# Design review: a nanobody against a BPSL0067 family protein

The target was a BPSL0067 family protein from the Telluria group.

Target sequence: MPFVYKDVDKLINQPLAGSGTCVDIIKTYVPGLQGKPTTVWRAGENVMEAGSRIRKGTAIATFEHGRYPRRDHDNHAAIVVRVMGSGIWVADQWAGDAKRQYIGLRLIRVPAPHNQRNADGSFKRPSDNALAFYVIEK

Starting nanobody, numbered sequentially along the chain: QVQLVESGGGLVQAGGSLRLSCAASGFTSGIEAMAWFRRAPGKEREFVAAITWSDGGSFYTDSVKGRFTISRDHAKNTVSLQMNSLRPEDTAVYYCATQERYGPFSYWGQGTRVTVSA

Predicted structure:
Amino acid sequence: MPFVYKDVDKLINQPLAGSGTCVDIIKTYVPGLQGKPTTVWRAGENVMEAGSRIRKGTAIATFEHGRYPRRDHDNHAAIVVRVMGSGIWVADQWAGDAKRQYIGLRLIRVPAPHNQRNADGSFKRPSDNALAFYVIEK
Amino acid sequence: QVQLVESGGGLVQAGGSLRLSCAASGFTSGIEAMAWFRRAPGKEREFVAAITWSDGGSFYTDSVKGRFTISRDHAKNTVSLQMNSLRPEDTAVYYCATQERYGPFSYWGQGTRVTVSA
């Protein structure tokens, strides 16, 4: 079952949540996921495959082998504003950049075909690749 | 050097219309998306509307849906906001913002003032 924060557009341009990591926006705002570790997250539907069925405010993340990776790179979490053919409009955050001191509105785009996947089938640059995002469940 | 210039603000009666425009220049990586934000006196800036540059897909904050329309002109690198059925609560300074590839909205104009009288 998806987790939804209906007021996502009110987060845009607000101060960073928590310590400012990408997952802190989920852990701070999303009902049912607040205060919980990312180890409880499971991959639901692929966002781009579901398309317009994905509701505004849906919590999404990159997954590997059905789990959110326990590393500080090549993973990302965000809250959906709108899914479009060109990618996913999200509210998200990143710590450590003077230009990223607020929750931002960002288009995570579908890359050109040759930039979508590695030779082994895994997604290239998952945090910047709309194809790599799944709905967060349980 | 990235520059954004807003225009079209002014004073209008409730129920009236205005059209805002924003011209963008100086992008090195190209425009990914453009948006309008607004700030009422004593309040934080809030999101109003955004448009994807490549395919024209748009979306709006709930309070302006059905009244405001965002559009783009590739040839002029401009984005416009048609504001119909204006209400006093739409009174704000309206800011244009742009997103380059691989980044958040990082570039902001100085704003254009919209005042909606009762």

All structures and binding outcomes here were predicted by computer, not measured.

## 1. Mutant S58E

The predicted affinity of the S58E mutant probably stayed level with that of the starting design, which remained the reference. Ser58 in CDR2 had a backbone hydrogen bond with target Arg82, and Glu58 kept it. The new carboxylate formed no salt bridge with that arginine, which may be why the charge brought no benefit.

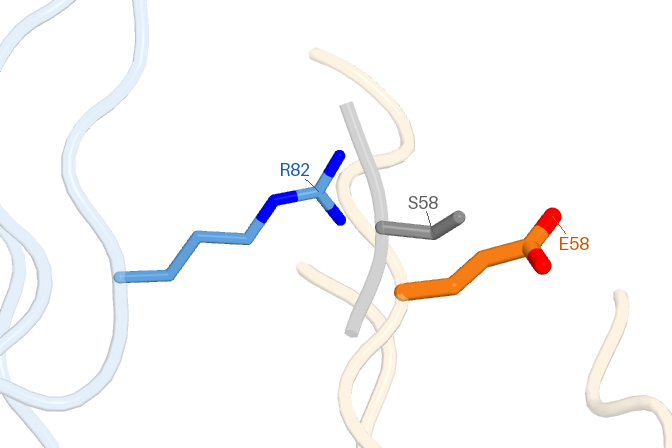
S58E beside target Arg82, with the old side chain in gray, the new one in orange and the target residue in blue. In every panel, a dashed line is a polar contact in that particular model; the text counts only contacts that most of the models share.

## 2. Mutant E32S, F59W

By the model's reckoning, E32S with F59W made a far stronger binder than the reference. In CDR1, Glu32 had formed a salt bridge with target Arg109, whereas Ser32 only grazed that residue and target Leu107. In CDR2, Trp59 lay against the same target residues as Phe59: Val81, Arg82, Trp89 and Leu105.

The larger indole plausibly covered this mostly hydrophobic patch better, although this mutant did not separate the two mutations. Elsewhere, binder Ala50 and Thr52 gained packing against target Trp89 and Leu107, respectively, while binder Ser58 lost its backbone bond. Both mutations were carried forward.

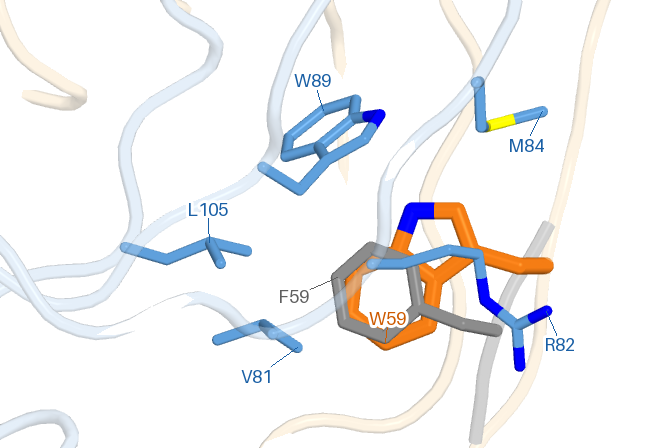
F59W among target Val81, Arg82, Met84, Trp89 and Leu105.

## 3. Mutant D55T, Y102R

My reading of the prediction was that D55T with Y102R greatly weakened binding. In the reference, CDR2 Asp55 had only brushed target Ser86, and CDR3 Tyr102 had made marginal contact with target Arg109 and Asn115. The mutant could not be placed reliably on the target, and such light contacts did not explain so large a drop. Neither mutation was kept.

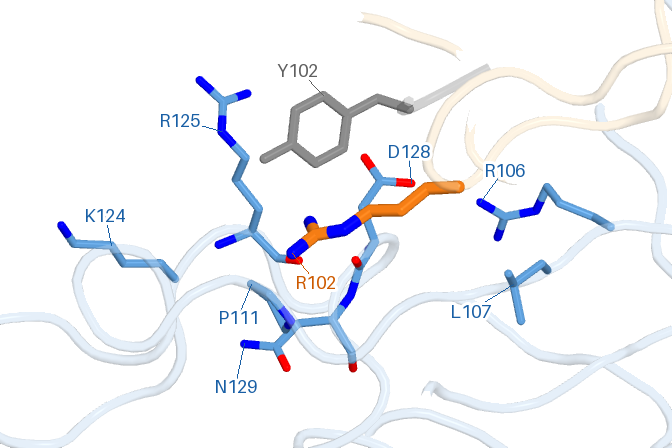
Y102R, with the mutant overlaid on the reference pose, near target Arg106, Leu107, Pro111, Lys124, Arg125, Asp128 and Asn129.

## 4. Mutant T52D, W59F

According to the structural model, T52D with W59F left binding about the same. In CDR2, Asp52 retained the threonine's contact with target Leu107 and added a hydrogen bond to target Ser86 and a salt bridge with target Arg109. Phe59 stayed on the tryptophan's patch but no longer reached target Leu105. The new polar contacts may have offset a cost from the smaller ring. The reference was unchanged.

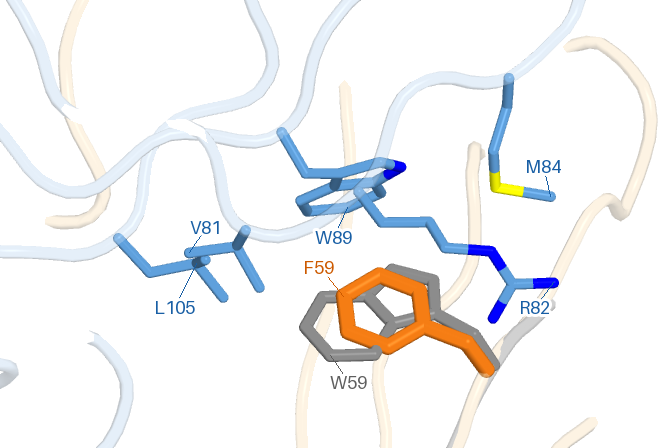
W59F against target Val81, Arg82, Met84, Trp89 and Leu105.

## 5. Mutant W59F, Y102G

With W59F and Y102G, predicted affinity probably sank far below that of the reference. Phe59 met the same target residues as Trp59, while Gly102 exchanged the tyrosine's faint contacts for equally faint ones with target Arg106 and Leu107.

Around them, binder Ala50 lost its packing against target Trp89, and binder Thr52 and Gln99 lost theirs against target Leu107. A smaller ring, a more flexible CDR3, or both could have loosened the fit. The pair was dropped.

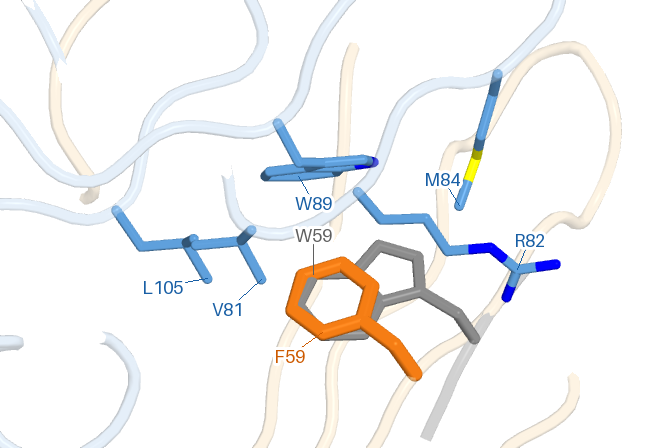
W59F with target Val81, Arg82, Met84, Trp89 and Leu105 around it.

## 6. Mutant S32H, S58E

The model rated the S32H, S58E mutant a much weaker binder than the reference, and it was set aside. His32 pressed against target Arg109, which the serine had only skimmed. Glu58 made a backbone hydrogen bond with target Arg82 in place of a glancing contact with target Met84.

In CDR3, Arg101 lost its contact with target Arg109, and Tyr107 lost its hydrogen bond to target Lys99. Since S58E had been neutral in the starting design, bulk at position 32 seemed the likelier cause, though it was not tested alone.

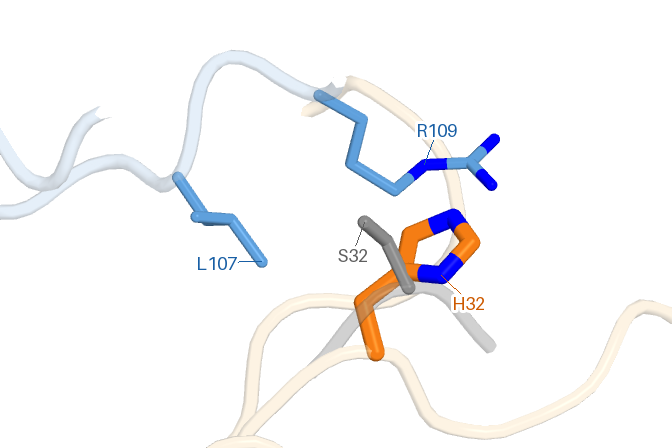
S32H next to target Leu107 and Arg109.

## 7. Mutant Y102G, G103I

From the prediction, my guess was that Y102G with G103I weakened binding. Gly102 just reached target Asp128 instead of the tyrosine's distant neighbours, target Arg109 and Asn115. Binder position 103 had no lasting contact as either glycine or isoleucine, and binder Pro104 gained packing against target Arg106.

These contacts did not account for the decline. Removing a ring and adding a branched side chain may have changed the preferred shape of CDR3. Neither mutation went forward.

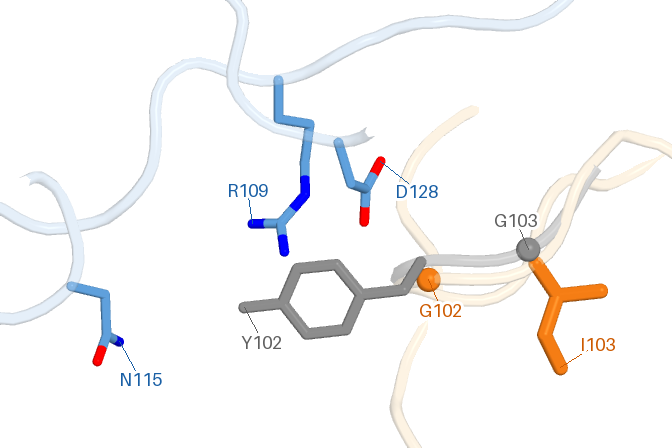
Y102G and G103I with target Arg109, Asn115 and Asp128.

## 8. Mutant W59P, Y102F

In the structural model, W59P with Y102F decreased binding to the target. Of the tryptophan's broad patch, Pro59 held only target Trp89. Phe102 made a backbone hydrogen bond with target Arg100, where the tyrosine had been only loosely engaged.

The binder shifted, and its Ala33 and Ala50 came away from target Trp89. Proline lacks an aromatic surface and constrains the backbone, making it a plausible but unisolated cause. The reference stood.

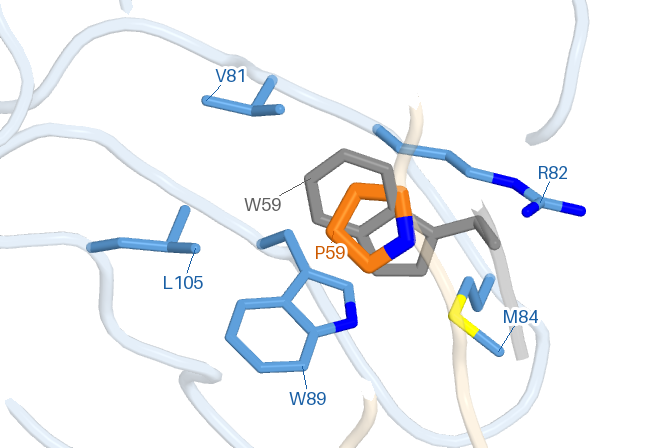
W59P facing target Val81, Arg82, Met84, Trp89 and Leu105.

## 9. Mutant G103E

The G103E mutant's predicted affinity probably rose above that of the reference. Gly103 in CDR3 had no stable partner, whereas Glu103 formed a salt bridge with target Arg100. Nearby, binder Gln99 settled against target Arg106, and binder Tyr102 gained a backbone hydrogen bond with that arginine and packing against target Arg125. Binder Arg101 loosened from target Arg109.

An acidic side chain appeared to suit this arginine-rich surface and may have anchored the loop. G103E joined E32S and F59W in the reference.

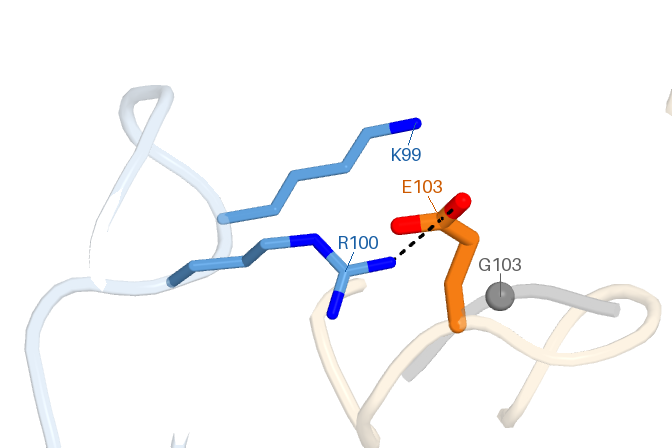
G103E beside target Lys99 and Arg100.

## 10. Mutant W59F

By the model's estimate, W59F alone gave a far weaker binder than the reference. Phe59 still met target Val81, Arg82, Trp89 and Leu105, and binder Thr52 and Asp55 even gained hydrogen bonds to target Trp89 and Ser86, respectively.

The identity of the partners therefore did not explain the loss, and the indole presumably filled the patch more completely. This mutant isolated the value of Trp59, which was retained.

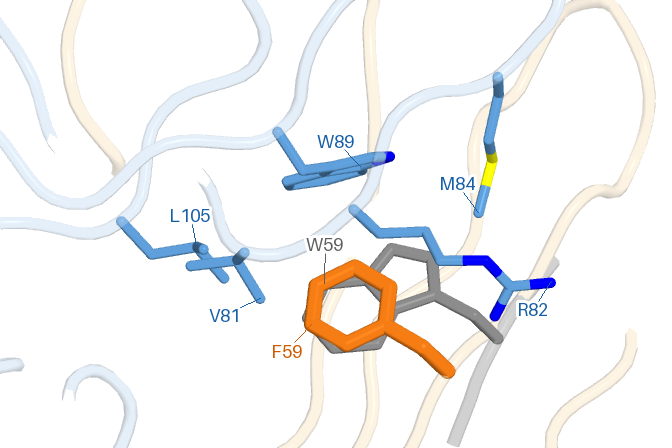
W59F over target Val81, Arg82, Met84, Trp89 and Leu105.

## 11. Mutant G57L, F105N

I took the prediction to mean that G57L with F105N weakened binding severely. CDR2 Gly57 had scarcely met target Met84, but CDR3 Phe105 had rested against target Trp89 and Leu105 and shared a backbone hydrogen bond with target Tyr102.

No dependable pose emerged for the mutant, and it was discarded. A polar asparagine on that hydrophobic surface was one possible cause, and the loss of glycine's backbone freedom in CDR2 was another.

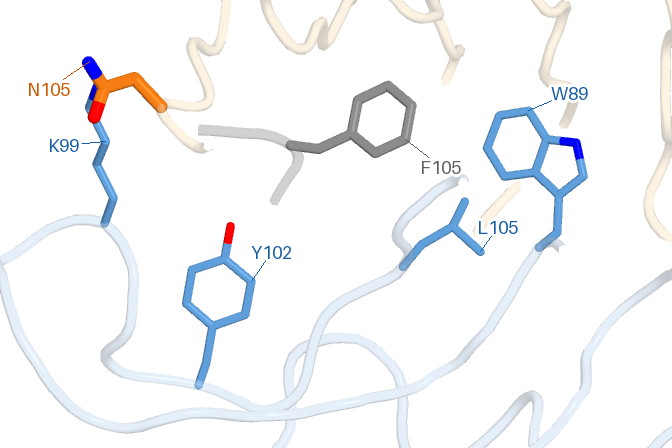
F105N, with the mutant overlaid on the reference pose, near target Trp89, Lys99, Tyr102 and Leu105.

## 12. Mutant S58A

According to the model, S58A left binding essentially unaffected. Ala58, like the serine, only brushed target Met84, so the hydroxyl seemed to contribute little at this CDR2 position. The reference kept Ser58.

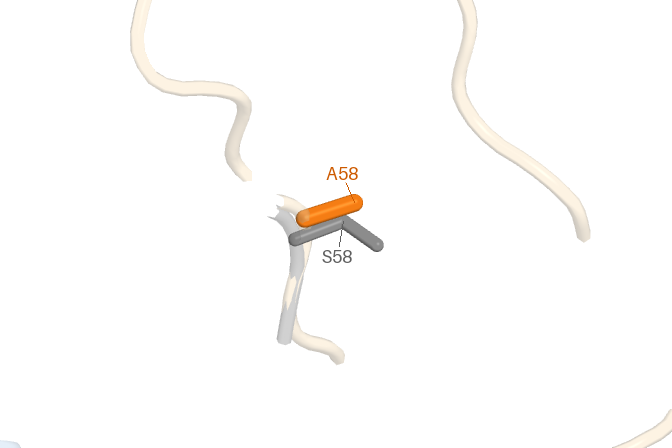
S58A, with no target residue near enough to be drawn.

## 13. Mutant T52E, W59F

The computed affinity of the T52E, W59F mutant probably fell far below that of the reference. Glu52 lay against target Trp89 instead of the threonine's partner, target Leu107, and Phe59 lost target Leu105. The binder moved, giving up the hydrogen bond from its Ser32 to target Arg109.

Unlike Asp52 in mutant 4, the longer glutamate formed no salt bridge with that arginine. However, W59F alone had already caused a large predicted loss, so the effect of T52E remained unclear. Neither was adopted.

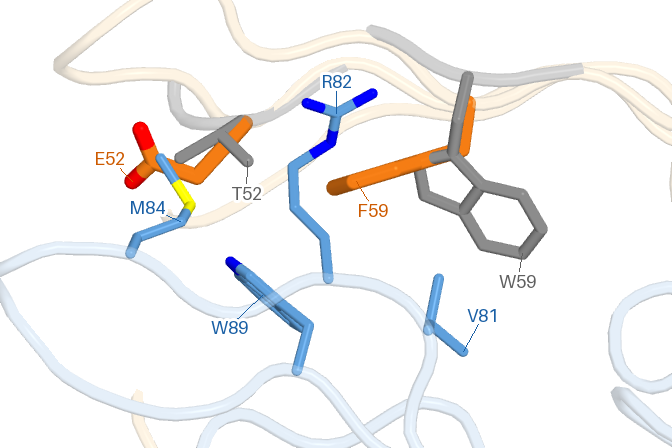
W59F and T52E, with the old binder overlaid on the new pose, beside target Val81, Arg82, Met84 and Trp89.

## 14. Mutant S32W, F105W

As the model reckoned it, S32W with F105W produced a much weaker binder than the reference. Trp32 leaned on target Arg109 but gave up the serine's hydrogen bond to it. Trp105 kept the phenylalanine's contacts with target Trp89 and Leu105 and hydrogen-bonded to the latter's backbone, while the bond with target Tyr102 disappeared.

Binder Thr52 and Ser106 lost their packing against target Leu107 and Lys99, respectively. Either larger ring could have disturbed the fit, and crowding at position 32 would agree with mutant 6. Both were left behind.

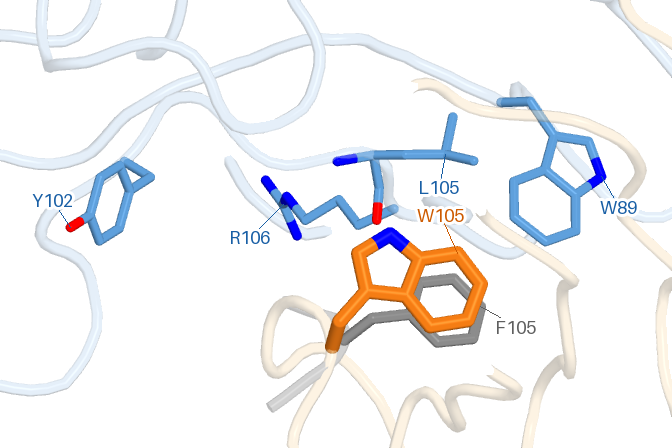
F105W among target Trp89, Tyr102, Leu105 and Arg106.

## 15. Mutant R101S

My guess from the modelling was that R101S left binding unchanged. CDR3 Arg101 had only a fleeting contact with target Arg109, and Ser101 had no consistent partner. Removing a positive charge near this basic surface brought no evident gain, perhaps because it sat too far out. Arg101 stayed in the reference.

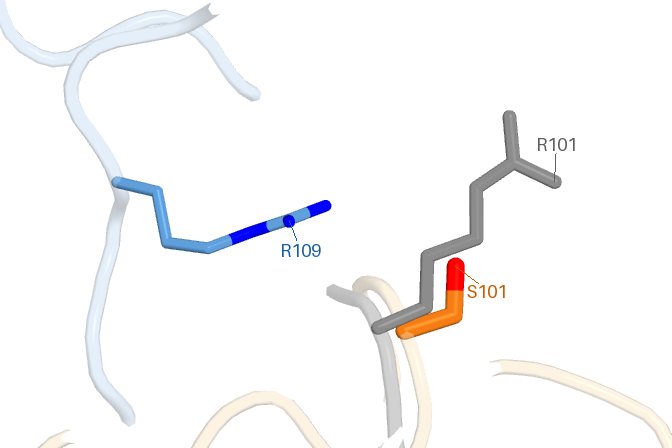
R101S near target Arg109.

## 16. Mutant T52N, F105L

The structural model indicated that T52N with F105L increased binding to the target. In CDR2, Asn52 preserved the threonine's contact with target Leu107. In CDR3, Leu105 gave up the phenylalanine's contacts with target Trp89 and Tyr102, but stayed against the target's own Leu105 and formed a backbone-to-backbone hydrogen bond with it.

Binder Ala33 and Phe37 gained packing against target Leu107 and Ile12, respectively, and binder Asp55 bonded to the backbone of target Ser86. A smaller, still hydrophobic residue may have let the chains sit closer, but neither mutation could be credited alone. Both entered the reference.

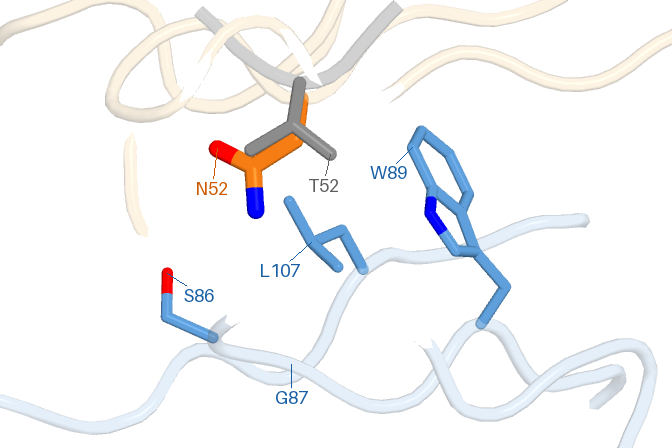
T52N beside target Ser86, Gly87, Trp89 and Leu107.

## 17. Mutant Y102R

The Y102R mutant's predicted affinity probably remained level with that of the reference, which was retained. Arg102 kept the tyrosine's backbone hydrogen bond with target Arg106 and its contact with target Asp128, but lost target Arg125 and brought a like charge near target Arg100.

The preserved backbone bond may explain the tolerance. The result also cast suspicion on D55T in mutant 3, although the surrounding sequence had changed since then.

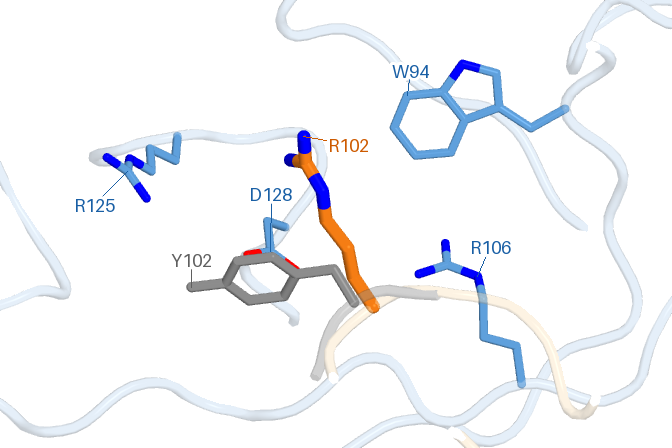
Y102R among target Trp94, Arg106, Arg125 and Asp128.

## The final design and what the target favored

The best design was mutant 16, which carried E32S, T52N, F59W, G103E and F105L. It was predicted to bind far better than the start, and its interface was modelled with confidence.

Final sequence: QVQLVESGGGLVQAGGSLRLSCAASGFTSGISAMAWFRRAPGKEREFVAAINWSDGGSWYTDSVKGRFTISRDHAKNTVSLQMNSLRPEDTAVYYCATQERYEPLSYWGQGTRVTVSA

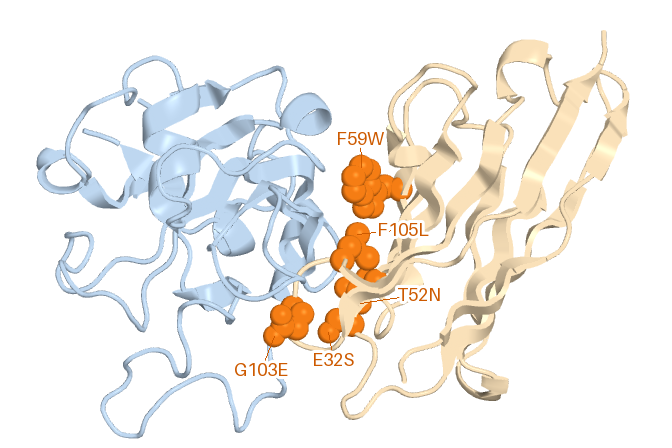
The final complex, with the target in pale blue, the binder in pale orange and the side chains that differ from the start as orange spheres.

The predictions most clearly favored tryptophan at binder position 59, spread over target Val81, Arg82, Met84, Trp89 and Leu105, and glutamate at 103, paired with target Arg100. Single mutations supported both. A small serine at 32, hydrogen-bonded to target Arg109, was favored only on evidence from paired mutations. The same held for a compact polar residue at 52 against target Leu107, and a medium-sized hydrophobic one at 105 against target Leu105.

Supporting contacts came from binder Ala33 and Ala50 on target Trp89, binder Asp55 on target Ser86, and binder Gln99, Pro104, Ser106 and Tyr107 along the basic surface around target Lys99, Arg100 and Arg106. Framework Phe37, Glu44 and Phe47 completed the interface. Binder positions 58 and 101 tolerated the single mutations tried, and 102 accepted arginine in the final background.

The predictions argued against shrinking binder Trp59, which broke even only alongside Asp52. Less certainly, because these changes came in pairs, they also disfavored bulky rings at 32, glycine at 102, and asparagine or tryptophan at 105.